Mutating a minibinder against a DUF4440 domain-containing protein

The target is a DUF4440 domain-containing protein from Bacteroidota.

Target sequence: METNFNAEEQRVYSTIETMVNAFQKKDISGVLATYEENAIVMFEPQKPISGKENLRIAFKQFSEMNPTFTFSRHEIYISGDIATHIAPWTMTGNMPDGALIEQCGLSVAVLRKQADGNWLMIQDNPSGQFSMGI

Starting binder sequence: SLLVDFLFFIAKQNYLNIIQEAKKLGSKVYKYFKKKAEKIIEKAFKKYEEYVEENEEDEDEEALLKIISKLLKELRKLQKLLKKVRKKL

Computed backbone of the complex, before any changes:
């Protein structure tokens, strides 16, 4: 579905889109460029990882699944220099022997506006639905 | 490894999805698919336990990925069966 965003919401969305596209291309440096230096990512629920080198290792490993993401919608809420991005997603990928990997979740990300006007992620939780027990 | 841990998490989520979808189709369907899914999980954990006992402190990622791959394949077969049952109802 297309989303109708104002100019600032589009900038927030652009950061998310850049990260997902970079990840799918295995451009790990491009992925890391969408996060602040001290950002945290919860690849698994309740297990935050921080630090660009730790994130590089994690994203490189996860890229081995050859993931493709589909988002059904994007919600963006901006208050001052803080934004929240909320998006249901599905993912397909493959094990090394070709076995299909399928997963879904609710992405909840927090972004901060930078001095140059761009937005970077500071917290990224792809399993926001976890607290609901689903 | 982070990848191995994450893939076990994915398998658990696939298992839970089967349970939730089966629950929507009634208690008999739920009980049948829950029992089948639990057996699949138990087999995978038994193989994982055997691996851990034989390979203390040394992680062979290839061996763990084979366990996970079989687990995901079995859960996918069960998921396909559930979809067929749903269409007939």

Every structure and binding effect described here is a computational prediction, not a measurement.

The first candidate is L72F. Binder L72, in helix 3, rests against target M95. The mutation is predicted to help binding, and this candidate becomes the incumbent, the design on which further mutations are made. F72 keeps M95 and also reaches target I101, so the larger ring probably covers this hydrophobic patch better. Binder N14 also gains a hydrogen bond to the backbone of target E102.

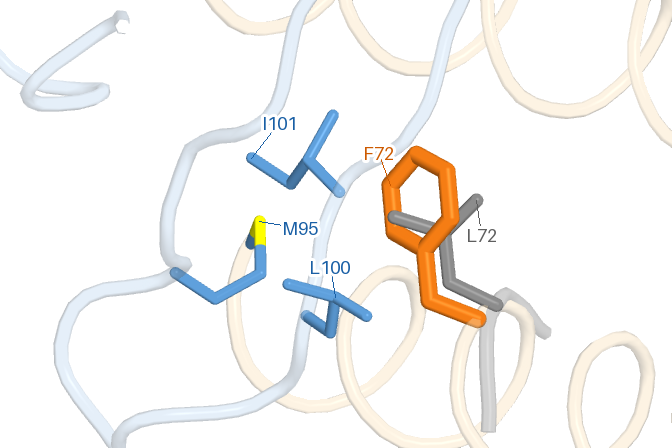
L72F beside target M95, L100 and I101, with the old side chain gray, the new one orange and target residues blue. Throughout, dashed lines are the polar contacts of just the one model drawn; the description keeps to bonds found in a majority of the models.

S69Q replaces a helix 3 serine that touches target M95 and hydrogen-bonds to target D97. In this variant, predicted binding is far weaker than in the incumbent. Q69 still bonds to D97 but leaves M95, and binder L3 loses its packing against target Q61 and F62. The site seems to suit a short polar side chain.

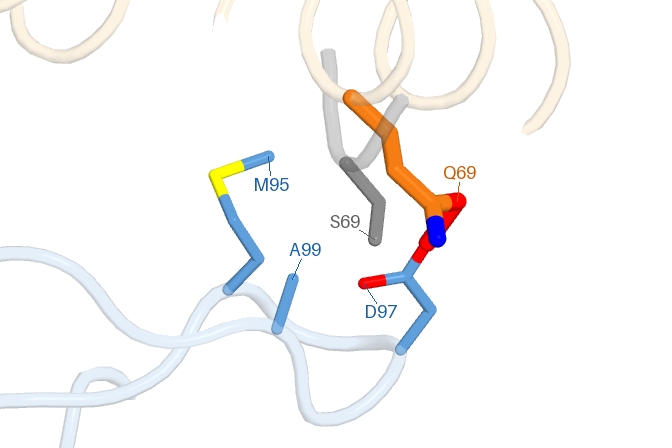
S69Q with target M95, D97 and A99.

N14Q/L65F/K73Y alters both contacting helices. In helix 1, N14 bonds to the backbone of target E102; in helix 3, L65 touches target M95, while K73 forms a salt bridge with target D97 and lies against target A99. Predicted binding trails the incumbent's by a wide margin. Q14 keeps its bond and F65 adds target P96, but Y73 makes no lasting contact. The lost salt bridge is a plausible cause, though the mutations are not tested separately.

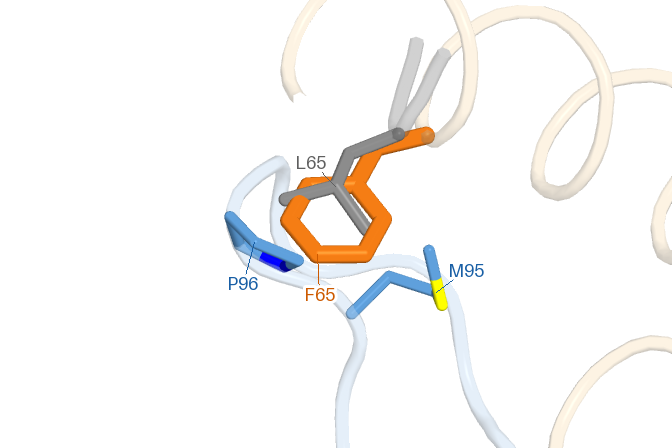
L65F with target M95 and P96.

R76N shortens a helix 3 residue that lies against target L100 and pairs its charge with target E102. The modelled hold on the target is tighter, and the mutation is carried forward. N76 gives up the salt bridge for a hydrogen bond to the L100 backbone, and binder Q13 gains one to target Q103. A short amide may be less costly to hold in place than a flexible arginine.

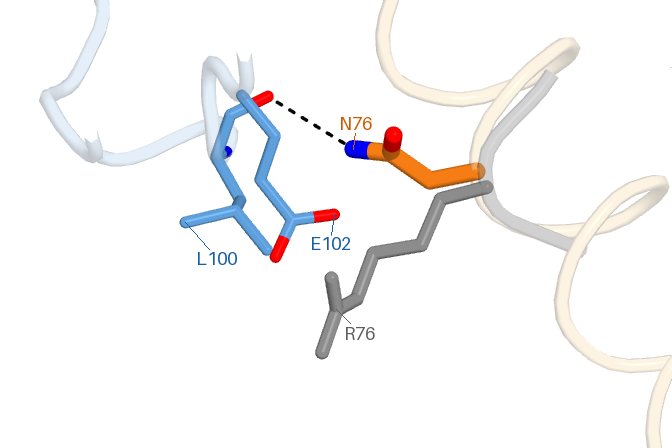
R76N with target L100 and E102.

L65K puts a charge where leucine touches target M95. It seems not to matter for predicted binding, so the incumbent stays. K65 still reaches M95 and adds a salt bridge with target E64, whose benefit may be offset by the cost of pulling both charges away from water.

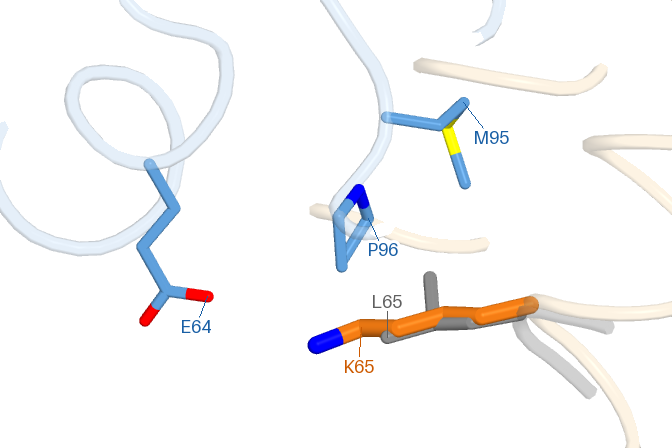
L65K with target E64, M95 and P96.

L2T/L7R/F9L changes helix 1, where L2 contacts target A58, Q61 and F62, L7 meets target M65 and M95, and F9 covers target E44 and P45. The computed association is weaker than the incumbent's. The binder shifts its position: T2 has no stable contact, L9 loses P45, and R7 leaves M95 while pairing with target E64. The new salt bridge apparently cannot repay the lost hydrophobic packing.

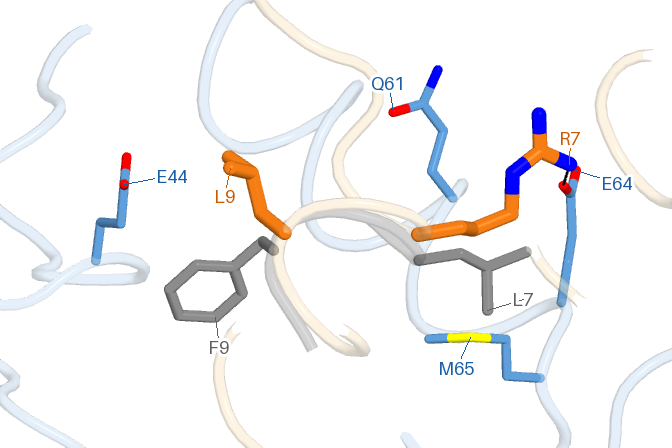
L7R and F9L with target E44, Q61, E64 and M65, the old binder superimposed on the new pose.

L2E acts alone on the leucine that sits against target A58 and F62 and shares a backbone hydrogen bond with target Q61. Predicted binding falls far behind the incumbent's. E2 only grazes Q61 and F62, and binder L3 loses its own backbone bond to Q61. A carboxylate is probably a poor match for this largely nonpolar surface.

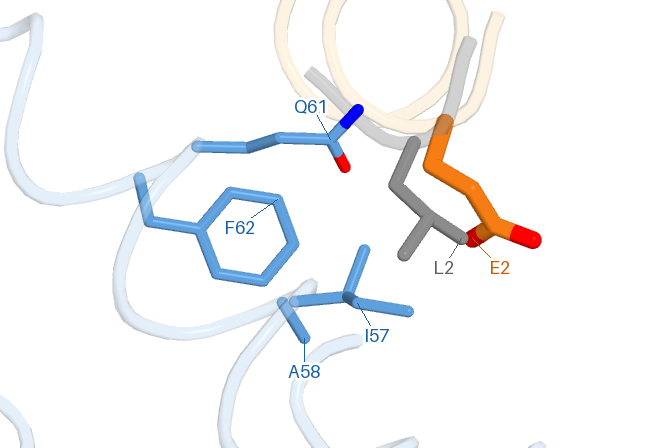
L2E with target I57, A58, Q61 and F62.

S1F/F6L/N14F replaces the terminal serine, which brushes target Q61, a helix 1 ring set against target F43, F62 and M65, and the amide bonded to target E102. The predicted hold is much looser. Neither new phenylalanine finds a steady partner, L6 loses M65, and the E102 bond disappears. Reduced packing and the missing bond could both contribute.

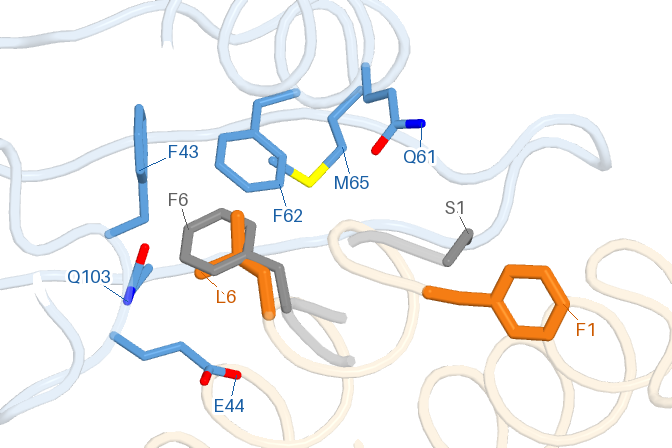
F6L and S1F with target F43, E44, Q61, F62, M65 and Q103.

S1R/L2F/L3A rewrites the binder's tip, where S1 skims target Q61, L2 contacts target A58, Q61 and F62, and L3 contacts target Q61, F62 and E64. The combination is predicted to hurt binding badly. R1 makes no stable contact, and the new F2 and A3 both lose F62 and their backbone bonds to Q61. Alanine may be too small here, but its share of the loss is unknown.

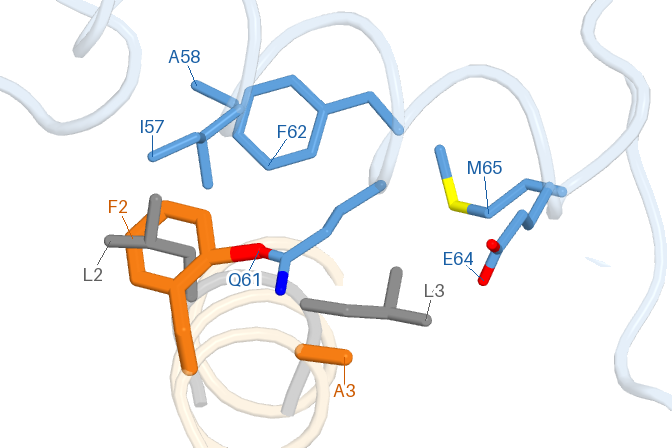
L2F and L3A with target A58, Q61, F62 and E64.

S1Q/N17Y/K73Y changes two residues with little or no target contact, along with the lysine that engages target D97 and A99. In this variant, modelled binding is far weaker than in the incumbent. Q1 and Y17 add no contacts, and Y73 again has no steady partner. Two poor candidates now share K73Y, which strengthens the case for lysine without proving it.

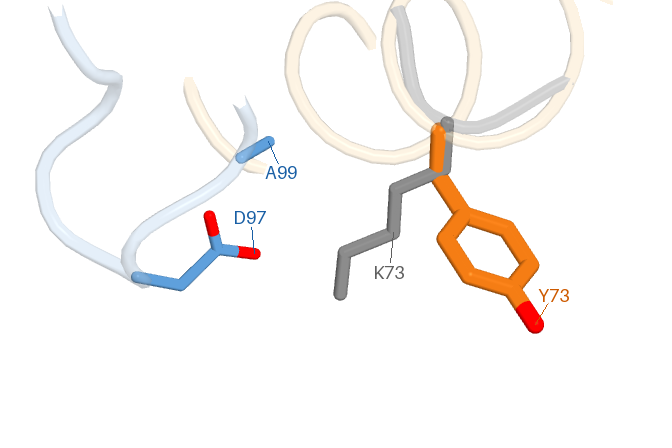
K73Y with target D97 and A99.

Q20E adds a negative charge to a helix 1 residue that just reaches target G133 and I134. Predicted binding resembles that of the incumbent, which is retained. E20 has no lasting contact, suggesting that the glutamine contributes little.

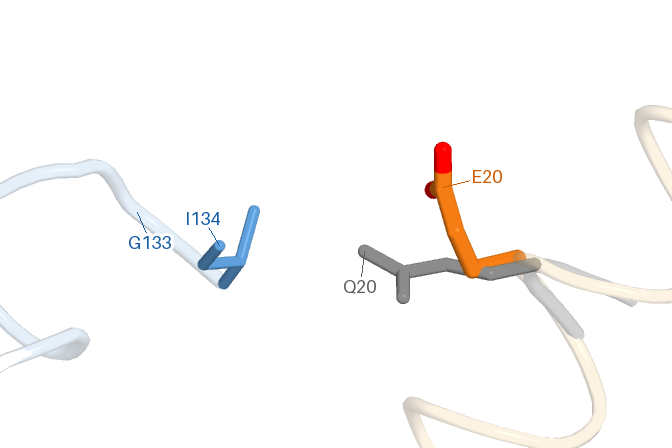
Q20E with target G133 and I134.

L65A trims the leucine beside target M95. The computed hold is neither tighter nor looser, and leucine stays. A65 hardly reaches M95 and binder F72 loses it, while binder L3 gains target M65. Together with L65K, this suggests that binder position 65 is tolerant.

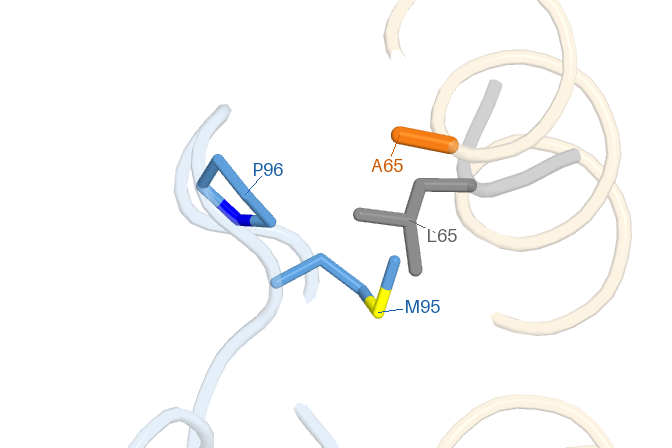
L65A with target M95 and P96.

L3F/I10E/L65I changes L3, which lies against target Q61, F62 and E64; I10, in helix 1 against target M65, I101 and Q103; and L65, beside target M95. The prediction is a large loss of binding. F3 trades E64 for M65, I65 only skims M95, and E10 hydrogen-bonds to Q103 but loses both hydrophobic partners. Binder F6 also loses target F43. A charge among nonpolar residues is a likely burden, though the bulkier F3 could matter too.

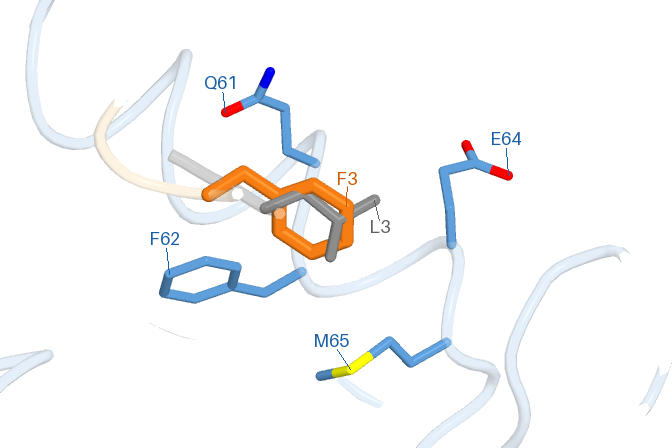
L3F with target Q61, F62, E64 and M65.

F9M swaps the ring over target E44 and P45 for a flexible chain. Binding is expected to be weaker than in the incumbent. M9 keeps both partners, so its contacts do not explain the result. Indirect effects may: binder D5 comes close to the similarly charged E44, and binder L2 loses its backbone bond to target Q61.

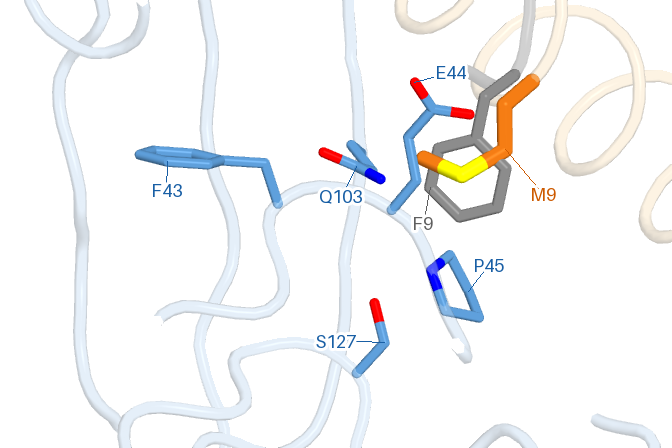
F9M with target F43, E44, P45, Q103 and S127.

L2Y/F6Y/Q20R revisits L2, on target A58, Q61 and F62; F6, on target F43, F62 and M65; and Q20, at the edge of target G133 and I134. Predicted binding surpasses the incumbent's, and all three mutations are kept. Y2 extends to target I49 and I57, Y6 retains the ring's partners and hydrogen-bonds to target Q103, and R20 settles against I134. Wider packing with the old anchors preserved probably helps, but no single mutation can take the credit.

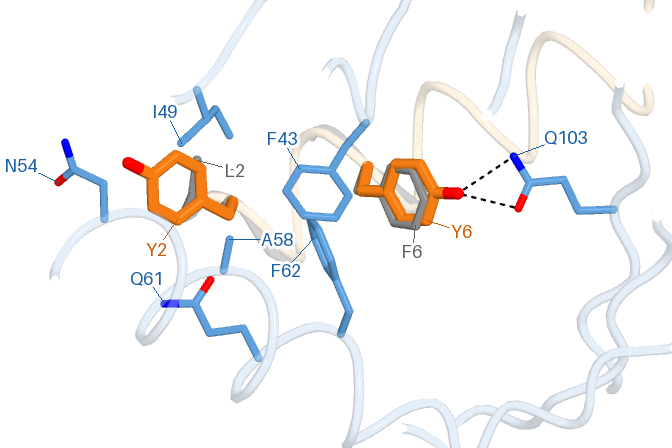
L2Y and F6Y with target F43, I49, A58, Q61, F62 and Q103.

Y48R changes a helix 2 residue with no stable target contact. The predicted hold is about the same, and the incumbent stands. R48 finds no partner either, as expected for a position away from the interface.

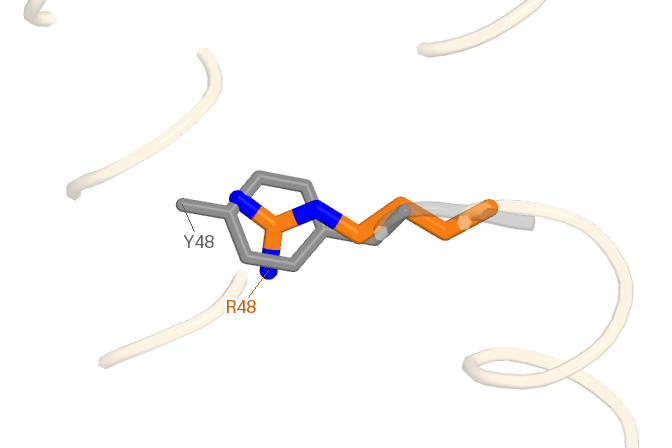
Y48R, with no target residue near enough to draw.

N17R lengthens a helix 1 residue that also lacks a steady partner. It seems to make no difference to predicted binding and is not kept. R17 brushes target Q103 and C104, while binder Y6 and Q13 lose their hydrogen bonds to Q103. Those bonds may therefore be dispensable.

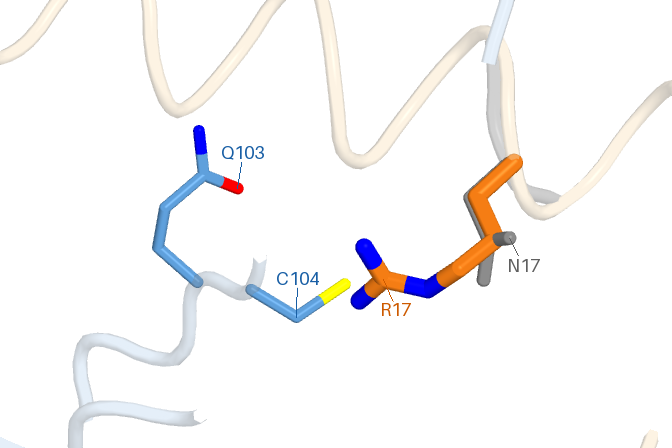
N17R with target Q103 and C104.

The best design overall carries L2Y/F6Y/Q20R/L72F/N76 in place of the starting L2, F6, Q20, L72 and R76. It is predicted to bind far better than the starting design, and its interface is modelled with confidence.

Final binder sequence: SYLVDYLFFIAKQNYLNIIREAKKLGSKVYKYFKKKAEKIIEKAFKKYEEYVEENEEDEDEEALLKIISKLFKELNKLQKLLKKVRKKL

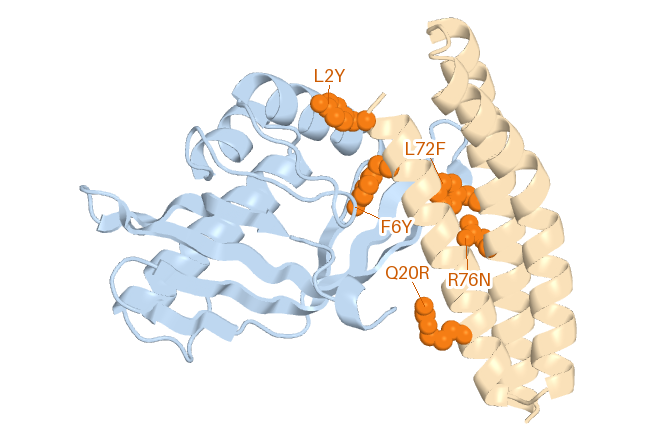
The final complex, with the target pale blue, the binder pale orange and side chains that differ from the start as orange spheres.

The predictions favor a binder whose helix 1 lays large, uncharged side chains over the target surface around F43, F62 and M65. In the best design these are tyrosines at binder positions 2 and 6 and leucines at 3 and 7. Further along, the favored set has phenylalanine at 9 over target P45, isoleucine at 10 against target I101, an amide at 14 for the backbone of target E102, and arginine at 20 beside target I134. Most of these preferences rest on combined mutations.

On helix 3, the predictions favor phenylalanine at 72 across target M95 and I101, a small serine at 69 and probably lysine at 73 for target D97, and asparagine at 76 for the backbone of target L100. Binder positions 17, 48 and 65 accept the single mutations tried. The models argue against glutamate at 2, methionine at 9 and glutamine at 69 and, less certainly, against charges at 7 or 10, smaller side chains at 3 or 6, and tyrosine at 73. On this target, a new polar contact is not predicted to make up for lost hydrophobic packing in helix 1.